# A minibinder for a Sigma-70 family protein

The target is an RNA polymerase sigma factor (Sigma-70 family) from Faecalimonas umbilicata.

Target sequence: MEARKASEALIKTVLKDYEGALRYCDNRYASYQKSYLCEKESLQSFAFPKIHYDSQGMGSRTKKDLGDLYLAFQKQQKEFKEELIVAMQKVAEQREMIHRIWLCFQGLPKEEYDILHALYVENMPYKAVEKSSKVSHRTFEKNRSSAIKRIQDVCNSELPTSRLFCYAEEEERQREERETQPYEQMNLSEFLDGEEDTIKK

Starting binder: MDDDDDDLIDRILSRMRRALKSAVSQLRREGGGSSDAEELLESLRRSVEEFFDDPDDYFERVFDYMFGRGSRFGRLEEEEEEE

Backbone model:
């Protein structure tokens, strides 16, 4: 279990600037790609000049001894390749975690979503958000803390990111339907039906 | 931000460069310009070229994972249906 787990600090950082967190990872990847290509060109330009040296004839090693030097480098080369892959995977994993945190946030129920959105996405003062919530300090802090804990538990879980995307879409739909459905059902149509009863009298 | 993460690939590449220079220097010094040493230096050169012309699925998969489909995919190209 050495998978990188999101801390509460990371979650808050992502909520405060999600696009910036993604952009940071993308810029790191672009920088890595540039460094890799630059090194490829640099090594091709200077690594293997063919020169008659003054030292010619001084190295009468066996072919086996020279082959051992070559094989030692090939072992190192394989190790460097593995290190490069791991380094790039770390950036990719960080970017995916940032995305997972955001999806988990979007998948929160409306009460928790509104609290975190006001506090971190909109960066509103804690006491102002608490006051507008119209609940006790104890209840507000419990809701805030529970929301952060829920994000942490889910983004660090084994659920695939595609499942988190589905949950976020489902919850966004439910939040919108809950807000609009009573108004749609109580629109002019229902009002006119009541008005009609009065008129028939 | 982690400064070590910012420099990680540069440090790996720098160590590769140093290791390559050391290997080339050793082969020339120990081989003394012999045909055996020159054959091994040519093999080393090819090995380095193959390293950078990497057919490794891991490398390509990390690149695809990192960018998904959005970075290589323009809106006009998507509308052309010429994938």
């Amino acid at each position: 279990m050495e998978a990188r787990k999101a801390s509460e600090a990371l979650i808050k950082t992502v909520l405060k600037d999600y696009e910036g967190a993604l952009r940071y990872c993308d810029n790191r990847y672009a920088s890595y790609q540039k460094s890799y290509l630059c090194e490829k060109e640099s090594l091709q330009s200077f690594a293997f000049p063919k020169i008659h040296y003054d030292s010619q004839g001084m190295g009468s090693r066996t072919k086996k001894d020279l082959g051992d030097l070559y094989l030692a480098f090939q072992k190192q080369q394989k190790e460097f390749k593995e290190e490069l892959i791991v380094a790039m995977q770390k950036v990719a994993e960080q970017r995916e975690m940032i995305h997972r945190i955001w999806l988990c946030f979007q998948g929160l129920p409306k009460e928790e979503y509104d609290i975190l959105h006001a506090l971190y996405v909109e960066n509103m003062p804690y006491k102002a958000v608490e006051k507008s919530s119209k609940v006790s300090h104890r209840t507000f802090e419990k809701n805030r803390s529970s929301a952060i804990k829920r994000i942490q538990d889910v983004c660090n879980s084994e659920l695939p990111t595609s499942r988190l995307f589905c949950y976020a879409e489902e919850e966004e739909r439910q939040r919108e339907e809950r807000e609009t459905q009573p108004y749609e059902q109580m629109n002019l149509s229902e009002f006119l039906d009541g008005e009609e009863d009065t008129i028939k009298k | 931000m982690d400064d070590d993460d910012d420099d990680l690939i540069d440090r790996i590449l720098s160590r590769m460069r140093r290791a390559l220079k050391s290997a080339v220097s050793q082969l020339r010094r120990e081989g003394g310009g012999s045909s055996d040493a020159e054959e091994l230096l040519e093999s080393l050169r090819r090995s380095v070229e193959e390293f950078f012309d990497d057919p490794d699925d891991y490398f390509e998969r990390v690149f695809d994972y990192m960018f998904g489909r959005g970075s290589r995919f323009g809106r006009l190209e998507e509308e052309e249906e010429e994938e």

Every structure and binding outcome here is a computed prediction, with no experimental measurement behind it.

## Around the loop between the binder's helices

Step 1. Can the L27A/E30R variant out-bind the starting design, our first parent?

Prediction: Yes, it can, and it becomes the parent. In binder helix 1, L27 packs against target L66 and L69, while E30 forms a salt bridge with target R61. Both replacements only graze the target, and the pose shifts. Binder L13 gains target Y36 and binder V24 gains F46 and P49, though some contacts elsewhere disappear. The benefit may come from this reseating.

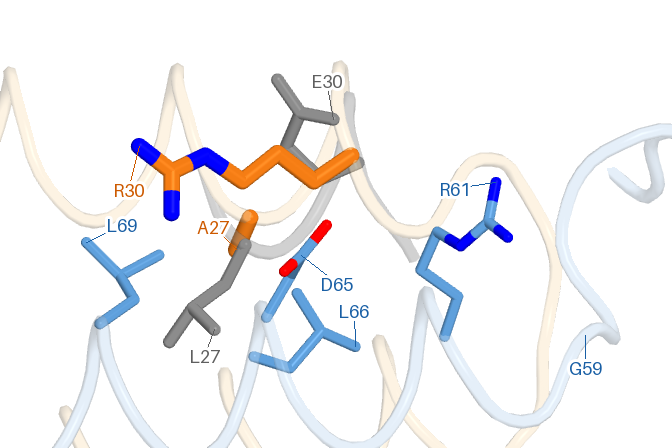
L27A/E30R near target R61, D65, L66 and L69, with old side chains gray, new ones orange and target residues blue. Each close-up shows one of several predicted models, with close polar atoms joined by dashes; some don't hold up in repeat predictions, and the text doesn't count them.

Step 2. How does S34E/S47E change binding?

Prediction: It erodes binding severely, leaving no reliable pose. The binder's loop residue S34 rests on target M58, and S47 in helix 2 skims target Y70, F73, Q74 and Q77. Larger, charged glutamates may fit poorly at either site.

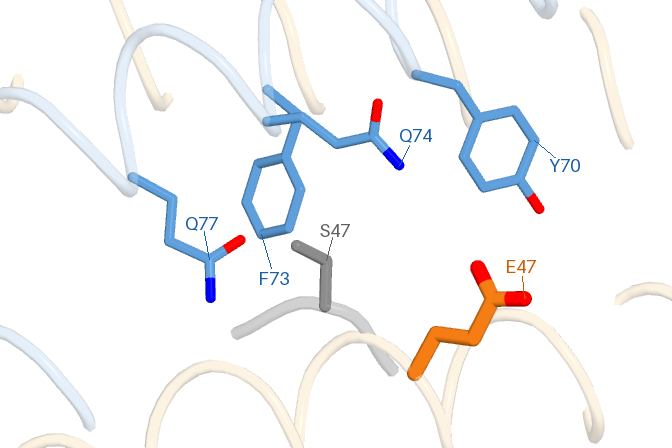
S47E beside target Y70, F73, Q74 and Q77.

## Along the two helices

Step 3. What happens to binding in the D5N/E38D variant?

Prediction: It likely stays put, so the parent stands. Early in binder helix 1, N5 retains the backbone hydrogen bonding of D5 to target R28 and Y32, suggesting that the charge is dispensable. In helix 2, the shorter D38 largely gives up packing on target I51, at no evident cost.

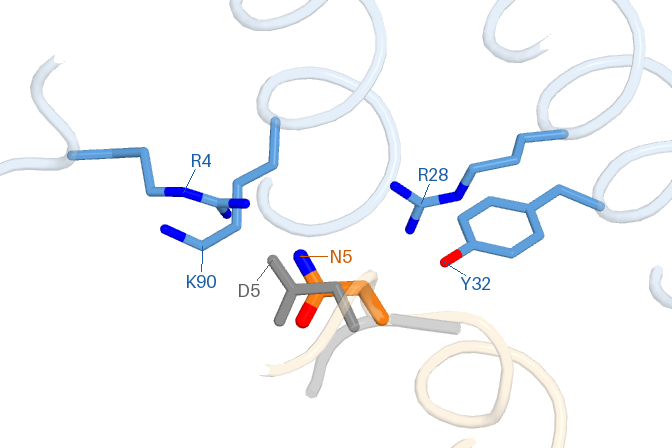
D5N near target R28 and Y32.

Step 4. Is R15V/R75Q likely to strengthen binding?

Prediction: No, it probably weakens it greatly, and no dependable pose emerges. R15 in binder helix 1 lies against target F80 and pairs with E83, whereas R75 in the tail hardly meets the target. Valine lacks arginine's reach and charge, making R15V the likelier cause, though it is not tested alone.

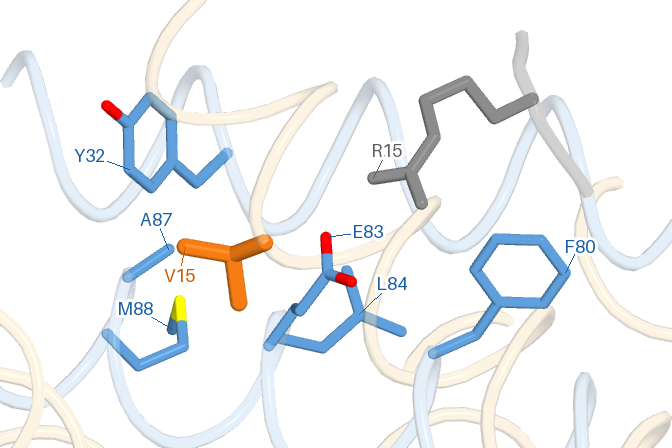
R15V laid onto the parent's pose, near target F80, E83 and L84.

Step 5. Can the R28K/L41F variant out-bind the parent?

Prediction: Yes, it can, and both substitutions carry forward. K28 in binder helix 1 packs on target P49 just as arginine does. In helix 2, leucine at 41 contacts target I51, while phenylalanine spans F48, P49 and I51. The broad ring plausibly covers this hydrophobic loop better, though the lysine may also contribute.

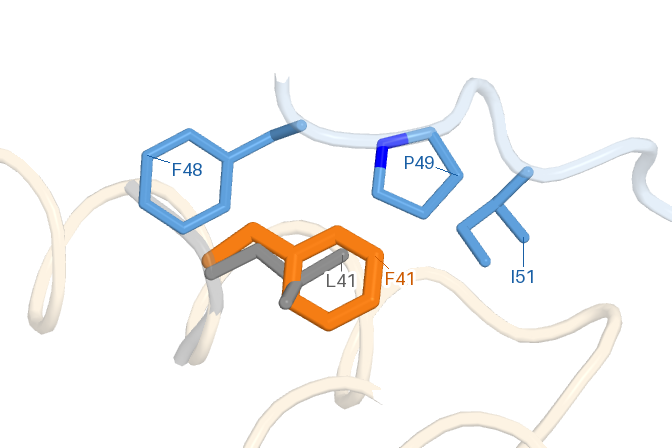
L41F against target F48, P49 and I51.

Step 6. How does D10A/E83R affect binding?

Prediction: It leaves binding about as is, and the parent stays. Alanine in binder helix 1 removes the charge of D10 from beside the similarly negative target E39, which suggests that their repulsion costs little. Binder position 83, at the tail's tip, makes no lasting contact either way.

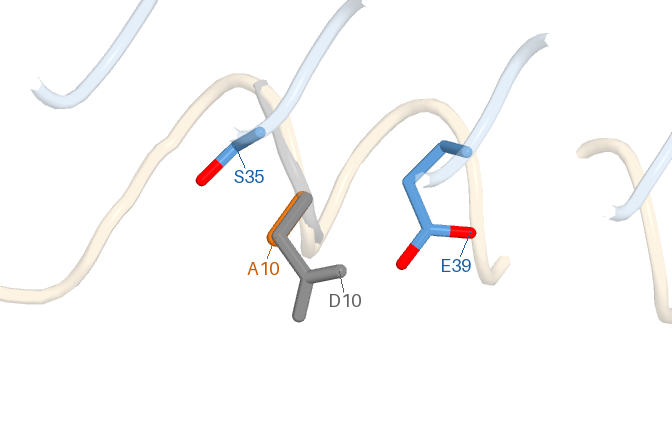
D10A near target S35 and E39.

Step 7. What happens to binding with L8P/M66L?

Prediction: It likely holds steady, and neither substitution is kept. P8 preserves the leucine's packing on target Y32 and A87; proline usually disrupts helices, but may be tolerated this early in helix 1. Late in binder helix 2, M66 touches target Y29, V91 and R95, while leucine keeps only R95, with no apparent penalty.

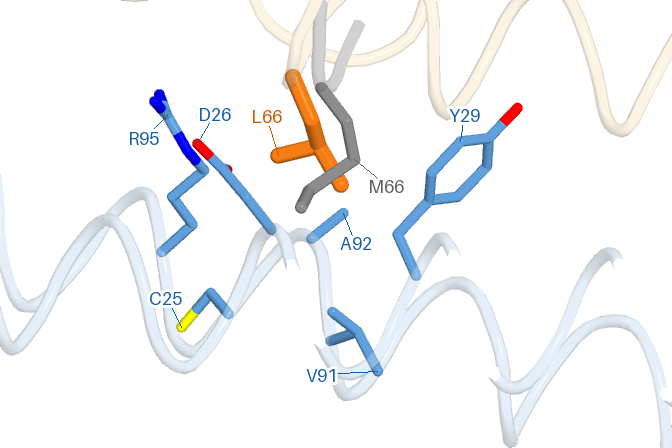
M66L near target Y29, V91 and R95.

Step 8. Is I9V/D36E likely to strengthen binding?

Prediction: No, it is probably neutral, so the parent remains. Valine in binder helix 1 is smaller than isoleucine but still reaches target Y32, S35, Y36 and L84. At the start of helix 2, E36 loses the aspartate's contact with target M58 but keeps an acid beside K63.

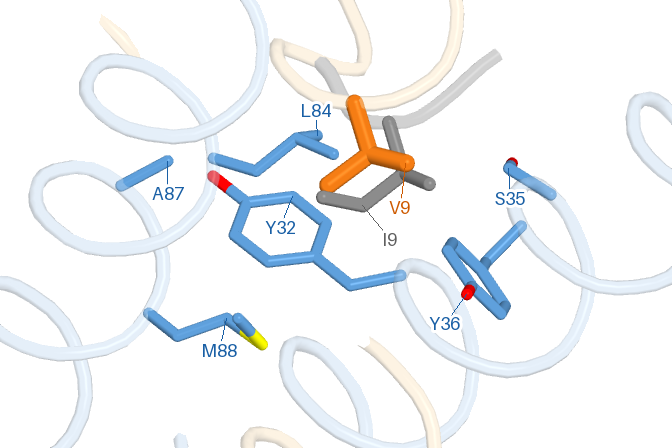
I9V among target Y32, S35, Y36 and L84.

## The target's aromatic patches

Step 9. Can the I12H/F41L variant out-bind the parent?

Prediction: No, it falls far short, without a credible pose. I12 in binder helix 1 nestles against target F80, E83 and L84, a largely nonpolar site that may suit histidine poorly. F41L also removes the ring lying on target F48, P49 and I51. Earlier parents dock with leucine at 41, so suspicion falls more on histidine.

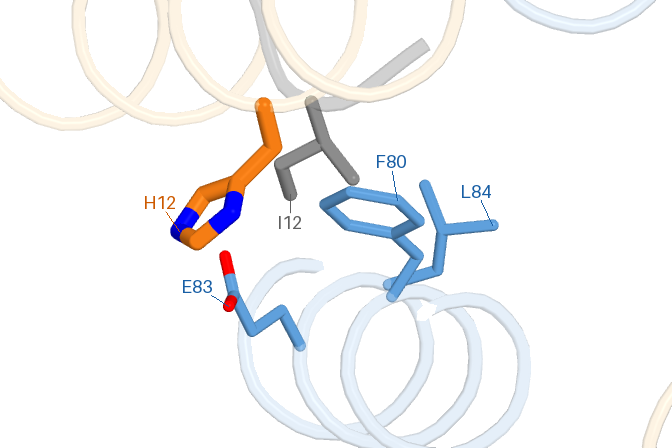
I12H laid onto the parent's pose, beside target F80, E83 and L84.

Step 10. How does A27H/M66W change binding?

Prediction: It erodes binding sharply, and the pose becomes uncertain. A27 in binder helix 1 just brushes target L66 and L69, while M66 in helix 2 lies against target Y29, V91 and R95. Both sites accept leucine in other designs, so one or both rigid rings may be the wrong shape.

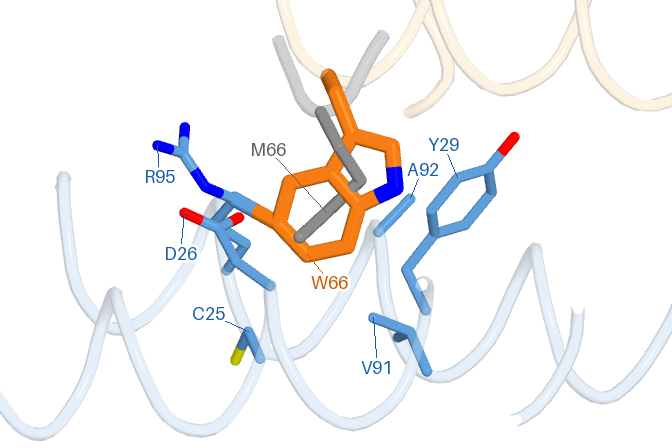
M66W near target Y29, V91 and R95.

Step 11. What happens to binding in the Q26E/P55I variant?

Prediction: It likely goes up, giving a new parent. E26 in binder helix 1 packs on target L69 as glutamine does. In helix 2, I55 keeps the proline's contacts with target Y36 and K81 and adds L84. Further along, binder F59 gains target Q33, and binder F67 gains R95. Isoleucine may improve both packing and helix geometry, although its effect is not isolated.

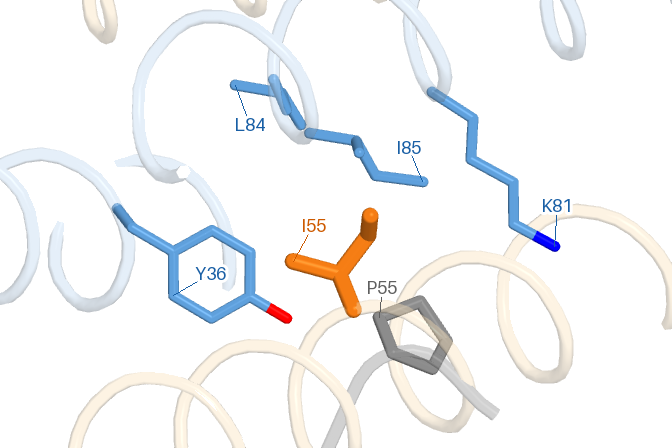
P55I among target Y36, K81, L84 and I85.

Step 12. Is I12Y/F63W likely to strengthen binding?

Prediction: No, it probably weakens it substantially. Y12 in binder helix 1 retains target F80 and E83 but loses L84, as does binder F51. W63 in helix 2 meets target Y29 just as phenylalanine does. Together with step 9, this suggests that polar rings fit poorly at position 12, though both steps include a second substitution.

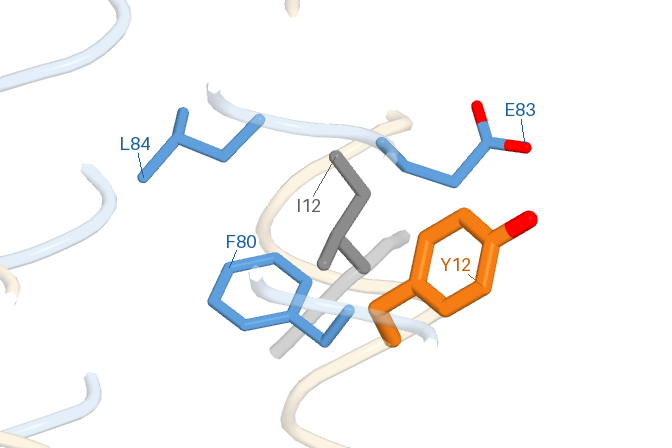
I12Y beside target F80, E83 and L84.

Step 13. Can the L13Q/L44Y variant out-bind the parent?

Prediction: No, it falls well behind, and no convincing complex forms. L13 in binder helix 1 packs on target Y36 and E39, and L44 in helix 2 on target F48 and F73. Glutamine sacrifices hydrophobic surface, while tyrosine may crowd the two phenylalanines. Either could be responsible.

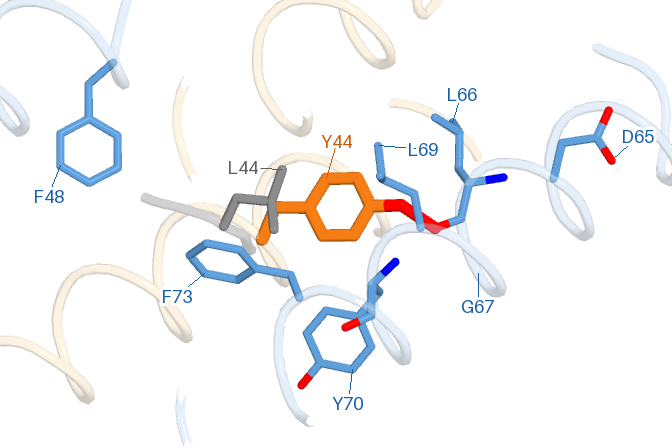
L44Y near target F48, Y70 and F73.

## The connecting loop and the surface around target Y36

Step 14. How does G33N/F59A affect binding?

Prediction: It leaves binding essentially unchanged, so the parent stands. In the binder's loop, N33 replaces glycine's backbone pairing with target D54 by hydrogen bonds to H52 and D54. In helix 2, A59 loses the ring's packing on target Q33 and Y36 but keeps M88 and a backbone bond to Y29. Gains and losses may cancel.

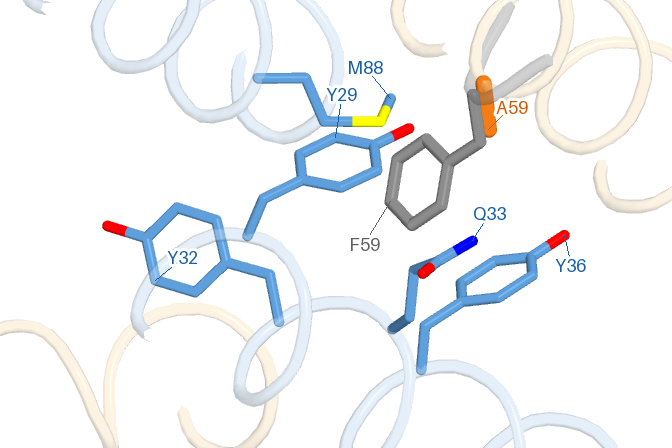
F59A near target Y29, Q33, Y36 and M88.

Step 15. What happens to binding with V48T/F52I?

Prediction: It likely stays level, and the parent is retained. In binder helix 2, position 48 trades target F73 for L43. I52 keeps target K40 and the backbone bond to Y36, but loses packing on Y36 and L43. Binder M16 and A23 now reach F73, perhaps compensating.

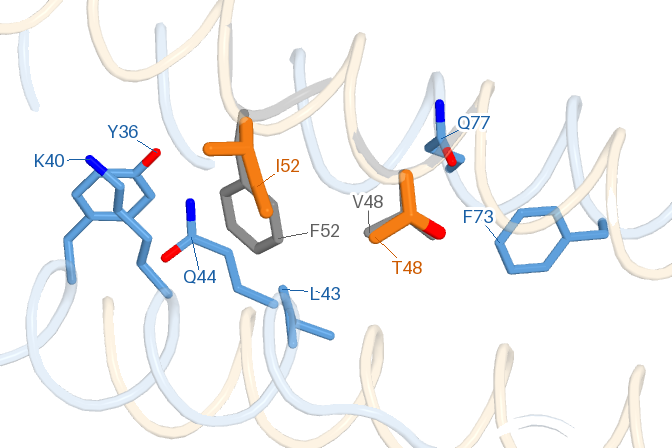
V48T/F52I near target Y36, K40, L43 and F73.

Step 16. Is E26G/F52L likely to strengthen binding?

Prediction: No, it is probably neutral, and it is not adopted. G26 in binder helix 1 nearly lets go of target L69. L52 in helix 2 preserves the phenylalanine's contacts with target Y36, K40 and L43 and adds Q44. As in step 15, an aliphatic side chain seems sufficient here.

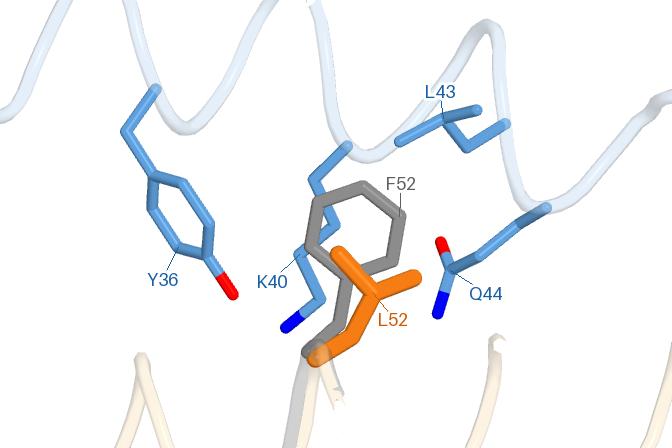
F52L among target Y36, K40, L43 and Q44.

## The whole interface

The best design comes from step 11 and carries Q26E/L27A/R28K/E30R/L41F/P55I. It is predicted to bind far better than the starting design, with a confidently modelled interface.

Final binder: MDDDDDDLIDRILSRMRRALKSAVSEAKRRGGGSSDAEELFESLRRSVEEFFDDIDDYFERVFDYMFGRGSRFGRLEEEEEEE

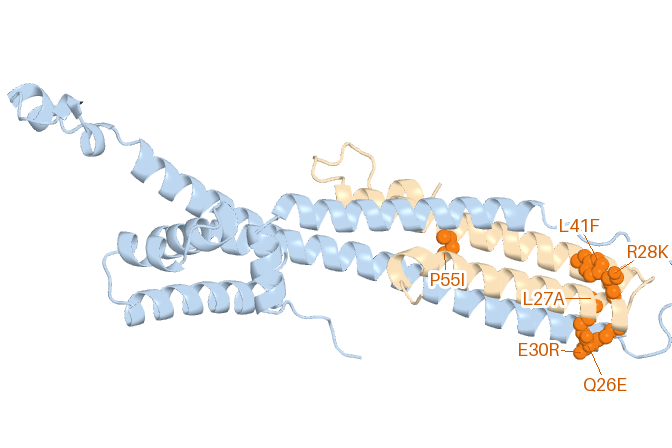
The final complex, with the target pale blue, the binder pale orange and side chains that differ from the start as orange spheres.

What does this target want from a binder? The predictions favor two helices presenting well-fitted hydrophobic side chains. Because every step pairs two substitutions, the preferences at single positions are inferences.

On binder helix 1, they favor aliphatic residues at 9, 12 and 13 against target Y32, Y36, F80 and L84, with R15 reaching target E83. Binder L20 and V24 cover target F46 and F48, and the favored pose comes with A27 and R30. On helix 2, they favor phenylalanine at 41 over target F48, P49 and I51, leucine at 44 against F48 and F73, and isoleucine at 55 against Y36, K81 and L84. Binder position 52 accepts several hydrophobic residues, and 66 accepts methionine or leucine.

The predictions argue against pairs that put rings at binder positions 12, 27, 44 or 66, glutamine at 13, valine at 15, or glutamates at 34 and 47. Removing the charge at binder position 5 or 10 brings no predicted gain in the pairs tried.